The surface this antibody Fv covered on CowN, the N(2)-fixation sustaining protein from Azospirillum sp., was mostly helical, with tyrosines and small nonpolar side chains flanked by acidic residues and arginines. The heavy chain made most of the contacts. All structures and binding outcomes here were computed, and none was measured.

Target: MDSFDAPDRYVSFKGIDCEGNSRRIIDRLHMHIDDPAKTNAFWERFRAKLAIAEDPLKRQADGLCLLCANIYYIADLFEEHDDEDGLAMLRQLEDECC

Starting Fv: VH: EVQLVESGGGLVQPGGSLRLSCAASGFILKLRVMNWVRQAPGKGLEWVGQISRLQKIITTHYAESVKGRFTISRDDSKNSLYLQMNSLKTEDTAVYYCARLTMTEKSLDYWGQGTTVTVSS VL: DIVMTQTPLSLSVTPGQPASISCKSSQSLVDEYGEVYLNWVLQKPGQSPQRLIYEVSKRSSGVPDRFSGSGSGTDFTLKISRVEAEDVGVYYCMQYYDLITFGQGTKLEIK

The two are predicted to dock like this:
Amino acid sequence: MDSFDAPDRYVSFKGIDCEGNSRRIIDRLHMHIDDPAKTNAFWERFRAKLAIAEDPLKRQADGLCLLCANIYYIADLFEEHDDEDGLAMLRQLEDECC
Amino acid sequence: EVQLVESGGGLVQPGGSLRLSCAASGFILKLRVMNWVRQAPGKGLEWVGQISRLQKIITTHYAESVKGRFTISRDDSKNSLYLQMNSLKTEDTAVYYCARLTMTEKSLDYWGQGTTVTVSS
Amino acid sequence: DIVMTQTPLSLSVTPGQPASISCKSSQSLVDEYGEVYLNWVLQKPGQSPQRLIYEVSKRSSGVPDRFSGSGSGTDFTLKISRVEAEDVGVYYCMQYYDLITFGQGTKLEIK
């Protein structure tokens, strides 16, 4: 049985669902950055990385890792758009999964 | 409403120590990069240092003038930022501000009211 | 360290007249994606500093449109089209390209 650092962070333990938390945050990101009026050059580059992470055919980089590396940008985005639920989810993800 | 409130300033002799606090409200401190900036009497703004946390790694940076003497820390459970100042010099006399960095706007978007530190014999 | 040089260091302006403040950085503030890390900060008398302009030209909330920022690379300008009494204070440029440094400040006074 081998153990991988990145996959272990997706494994739920004691009610922590890092895969589900990541998915919910990614869905909320799309609600904001998929709107042409809300996006910018940084978010377009981020969307490209996110598309790679979401492609089942490419067995891509951990979506959780992408979120954890960009916590500050995501927090700024959610605050800018008054997404308090997104900020609460992001705080939980950072605390429990990153 | 985002607010930053500094406290802990006062009078201290050269060589002494002092700990400043910055209480944050209206945002989650651990999801932000935080800075200390100071202003000596009648002088301009001088950046002091920065603290961030990413993937459980705490990173701090300091201006050369304070490196080795000042330590930035935070207590995320209290939503508070700290500046431990050791081996104080008269040149450290200033109003000390905490300020929040926004990554997407590449700027310090909120500042506290400041707390005054006087280092004098 | 990136040195930020402001000119003039002091400016006395008749109300209703324009004002212009220059800020020059010792190196380019533009990253590989073309994003520029230059800001302007205002400190009114007896107050804490407050953000005025970010990303060269974007006004912070509540900043009147008589304030405008421009520039590229290493040369940046803050303009006030018609100075008002409430504009008195010290204006700092600030870079965030490599940590943070401020210009010396420009004190704006009313004649």

Numbering runs sequentially along each chain rather than following an antibody scheme. Each step was compared with the parent sequence, meaning the best design up to that point.

## Step 1: heavy-chain I28S/K30H

With heavy-chain I28S/K30H introduced, predicted binding weakened. Serine kept the isoleucine's contact with target R91 and added a hydrogen bond. Histidine hydrogen-bonded to target E94 but lacked the lysine's salt bridges to E94 and D95. Losing that charge may have hurt, although the swaps were not separated.

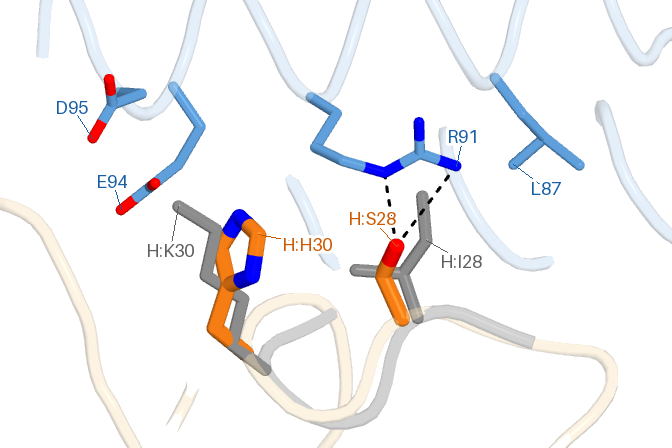
Heavy-chain I28S/K30H near target L87, R91, E94 and D95, with old side chains gray, new ones orange and target residues blue. Here and below, any dashes link polar atoms that lie close in one sampled model; the description keeps to bonds found in a majority of the models.

## Step 2: heavy-chain L31E/L54F

Heavy-chain L31E/L54F made modelled binding deteriorate sharply. Heavy-chain L31 had nestled among target I71, A75, L90, R91 and E94, while heavy-chain L54 touched target A69. The variant could not be placed reliably. A carboxylate in that partly greasy pocket was plausibly costly, but the phenylalanine may have contributed.

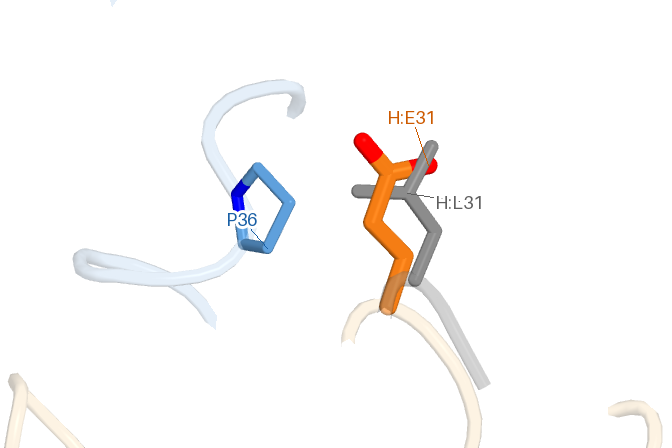
Heavy-chain L31E and target P36, with the old binder laid onto the new pose.

## Step 3: heavy-chain V33W

Following heavy-chain V33W, the target was predicted to be bound far worse. Valine had rested against target Y72, and tryptophan gave no trustworthy pose. There was probably too little room for an indole beside that ring.

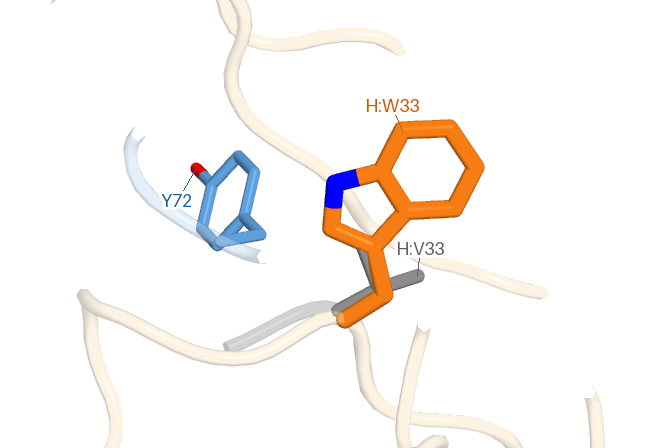
Heavy-chain V33W beside target Y72.

## Step 4: heavy-chain L31I/R53V

The heavy-chain L31I/R53V variant was judged far worse in predicted binding. The leucine had filled the pocket by target L90, and the arginine had made a backbone hydrogen bond to target Y72 and a salt bridge to E94. No dependable pose emerged. Either beta-branched replacement could have fitted poorly.

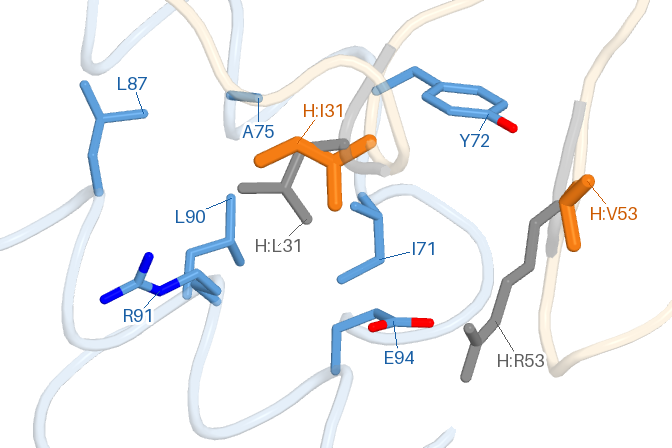
Heavy-chain L31I/R53V with target I71, Y72, A75, L90, R91 and E94.

## Step 5: heavy-chain I28W

The complex bearing heavy-chain I28W was expected to be about as tight as before. Tryptophan kept the contact with target R91 and also reached L87 and A88. The position apparently tolerated bulk without rewarding it, and the swap was not kept.

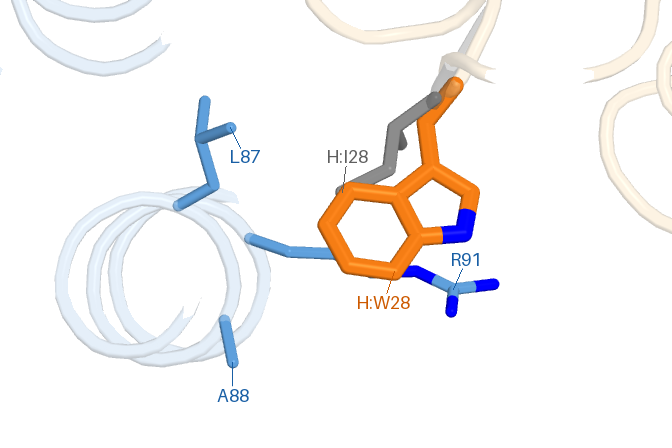
Heavy-chain I28W with target L87, A88 and R91.

## Step 6: heavy-chain I28D/R32M

Introducing heavy-chain I28D/R32M weakened computed binding. Aspartate added a salt bridge to the existing contact with target R91. Methionine, however, only grazed target D76 and E79, which had both paired with the arginine. Removing a positive charge from that acidic patch seemed the likelier cost.

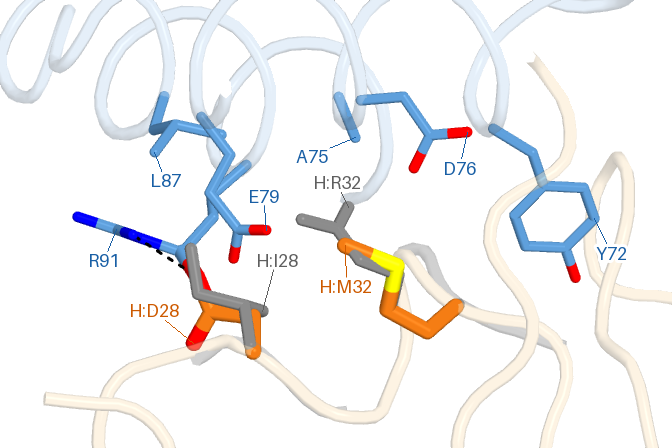
Heavy-chain I28D/R32M with target A75, D76, E79 and R91.

## Step 7: heavy-chain R32Y/light-chain Y33R

With heavy-chain R32Y/light-chain Y33R, predicted binding fell steeply, and the binder's placement was uncertain. The first swap removed the arginine bridging target D76 and E79. The second put a positive charge where tyrosine had lain against target R45. Lost attraction and new repulsion could both have mattered.

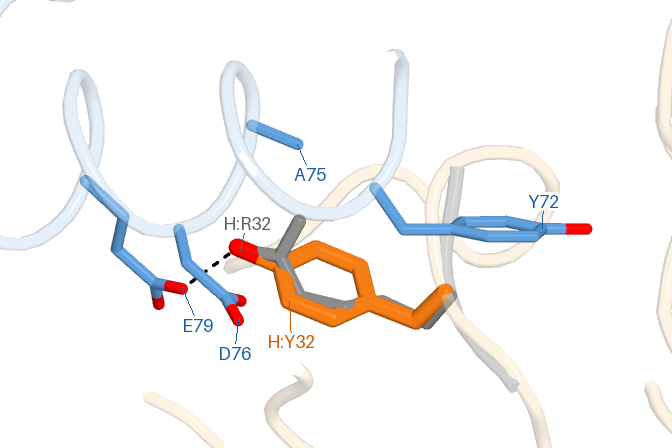
Heavy-chain R32Y with target Y72, A75, D76 and E79.

## Step 8: heavy-chain L31W

After heavy-chain L31W, the target was expected to be bound far less well. Leucine's fit among target I71, A75 and L90 gave way to an unresolved binding mode. This swap isolated the position and suggested that the pocket could not take a much larger side chain, even a hydrophobic one.

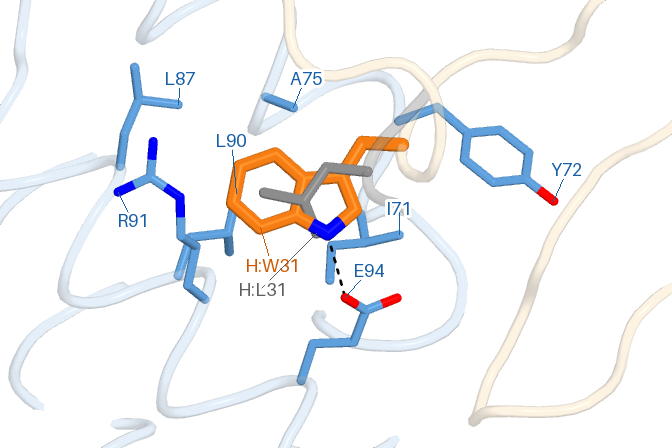
Heavy-chain L31W with target I71, A75, L90, R91 and E94.

## Step 9: heavy-chain I28D/light-chain Y33D

The heavy-chain I28D/light-chain Y33D variant came out slightly worse in predicted binding. The heavy-chain aspartate again paired with target R91, but the light-chain aspartate hardly reached target R45, where tyrosine had packed. A complementary charge may not have made up for the shorter side chain.

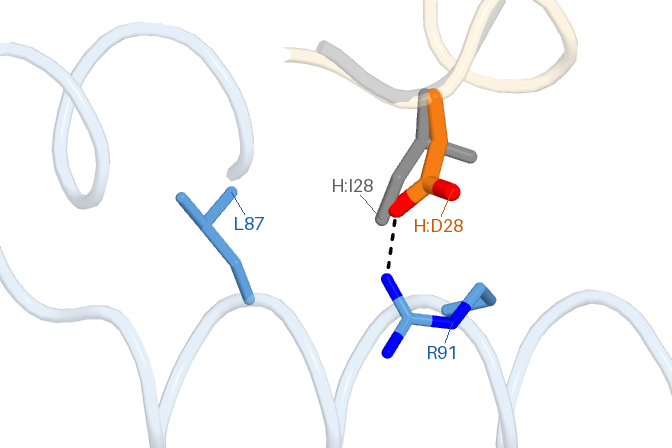
Heavy-chain I28D with target L87 and R91.

## Step 10: heavy-chain R53Y

The modelled complex with heavy-chain R53Y was about as tight as that of the parent sequence, which stayed unchanged. The backbone hydrogen bond to target Y72 survived, while the salt bridge to target E94 disappeared. That bridge therefore looked dispensable, at least with tyrosine in its place.

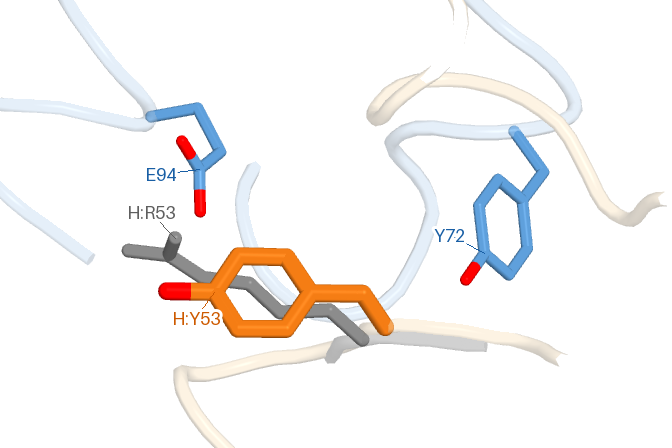
Heavy-chain R53Y with target Y72 and E94.

## Step 11: heavy-chain Q55F

With heavy-chain Q55F introduced, predicted binding improved. Glutamine had touched target C68, whereas phenylalanine spread across C65, C68 and A69, and neighbouring heavy-chain L54 gained contact with target Y72. A nonpolar ring probably suited these small hydrophobic residues better than an amide did. This variant became the parent sequence.

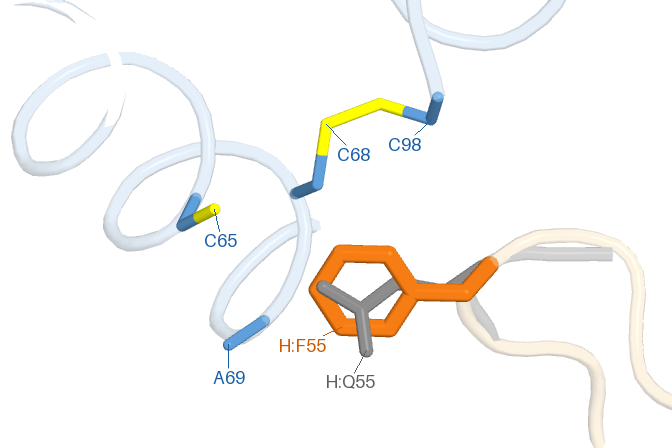
Heavy-chain Q55F with target C65, C68, A69 and C98.

## Step 12: heavy-chain L54F

Heavy-chain L54F reduced computed binding and was dropped. Leucine had leaned on target Y72, but the new ring sat on target A69. Meanwhile, heavy-chain F55 lost target A69 and picked up C98. The adjacent phenylalanines may have competed for the same small patch.

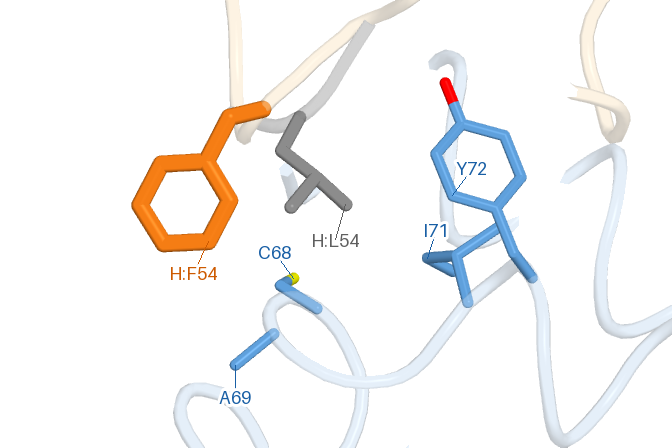
Heavy-chain L54F with target C68, A69, I71 and Y72.

## Step 13: heavy-chain T102H/M103K

Following heavy-chain T102H/M103K in CDR-H3, the target was predicted to be bound better. Histidine retained the threonine's hydrogen bond to target D76 and added packing against it. Lysine, like methionine, lay along target Y72 and Y73 and made a backbone hydrogen bond to D76. Closer packing or extra positive charge near an acidic surface could have helped, but neither swap was tested alone. Both were carried forward.

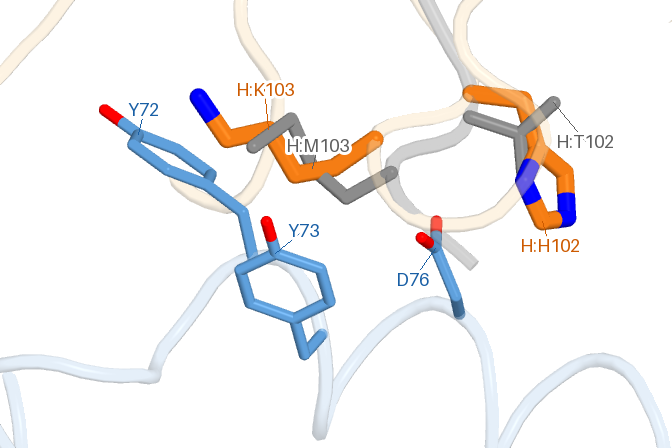
Heavy-chain T102H/M103K with target Y72, Y73 and D76.

## Step 14: light-chain L99P

The light-chain L99P variant was judged far worse in modelled binding and was discarded. Neither residue made steady contact with the target, so direct contacts did not explain this. Proline may have distorted CDR-L3 and shifted the nearby heavy-chain loops: heavy-chain L31 lost target L90, and heavy-chain E105 approached the like-charged target E80.

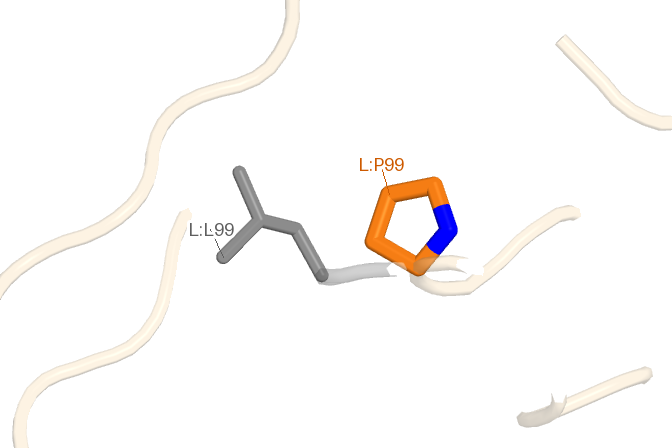
Light-chain L99P, with no target residue close enough to draw.

## Step 15: heavy-chain K30Q/R53K

The complex bearing heavy-chain K30Q/R53K was predicted to be slightly tighter. Heavy-chain K30 had formed salt bridges with target E94 and D95 but sat near the positive target R91. Glutamine hydrogen-bonded to both acids and rested against that arginine, possibly relieving repulsion.

Heavy-chain K53 kept the links to target Y72 and E94 but lost the parent sequence's bridge to D95, while heavy-chain K56 gained a bridge to target E94. The small benefit could not be assigned to either swap, and both were kept.

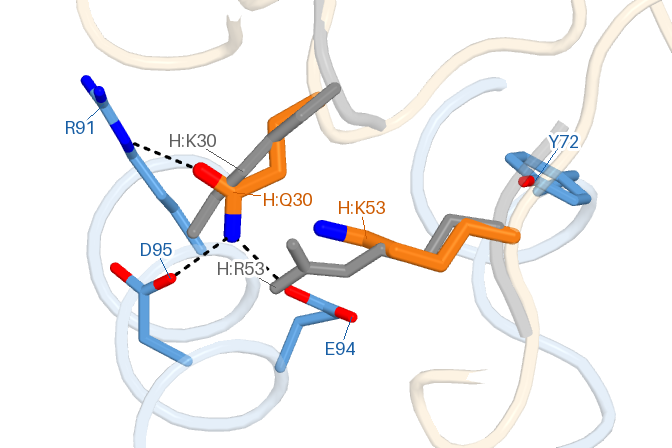
Heavy-chain K30Q/R53K with target Y72, R91, E94 and D95.

## Step 16: heavy-chain F27N/L54F

Introducing heavy-chain F27N/L54F greatly weakened predicted binding and left no reliable pose. Heavy-chain L54 had packed against target Y72, and phenylalanine there had already fared poorly. Heavy-chain F27 only brushed target E79, so any further cost may have come from losing its support of the CDR-H1 loop. Neither swap was kept.

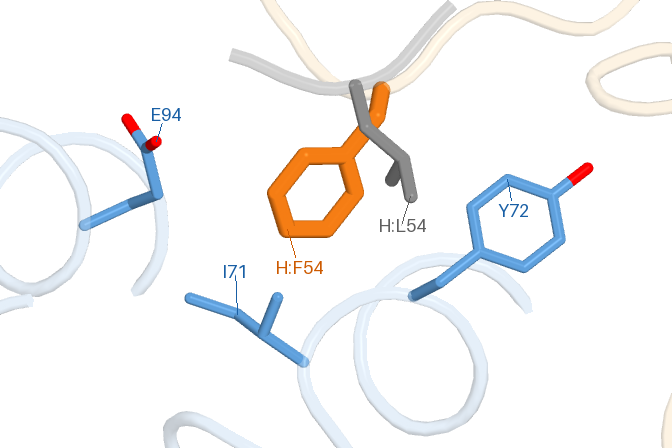
Heavy-chain L54F with target I71, Y72 and E94, the old binder laid onto the new pose.

## The resulting design

The best design carried heavy-chain K30Q/R53K/Q55F/T102H/M103K. It was predicted to bind far better than the starting Fv, with a confidently modelled interface.

Final Fv: VH: EVQLVESGGGLVQPGGSLRLSCAASGFILQLRVMNWVRQAPGKGLEWVGQISKLFKIITTHYAESVKGRFTISRDDSKNSLYLQMNSLKTEDTAVYYCARLHKTEKSLDYWGQGTTVTVSS VL: DIVMTQTPLSLSVTPGQPASISCKSSQSLVDEYGEVYLNWVLQKPGQSPQRLIYEVSKRSSGVPDRFSGSGSGTDFTLKISRVEAEDVGVYYCMQYYDLITFGQGTKLEIK

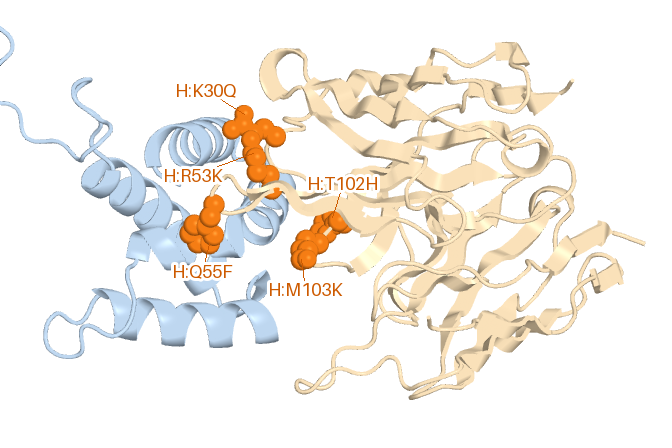
The whole final complex, with the target pale blue, the binder pale orange and side chains that differ from the start as orange spheres.

The predictions favored closely fitting hydrophobic side chains at the core: heavy-chain L31 against target L90 and R91, heavy-chain V33 and L54 against target Y72, and an aromatic ring at heavy-chain 55 over target C65, C68 and A69.

Around that core, they favored positive charges and hydrogen-bond donors facing the acids. Heavy-chain R32, R100, H102 and T104 served the target D76/E79 patch, with heavy-chain K103 along the adjacent tyrosines. Heavy-chain Q30, K53 and K56 served target E94/D95, and light-chain Y33 and E35 met target R45.

Heavy-chain 28 and 53 each tolerated an aromatic residue without gain. The predictions argued against extra bulk at heavy-chain 31, 33 or 54, proline at light-chain 99 and, on the evidence of paired swaps only, giving up heavy-chain R32.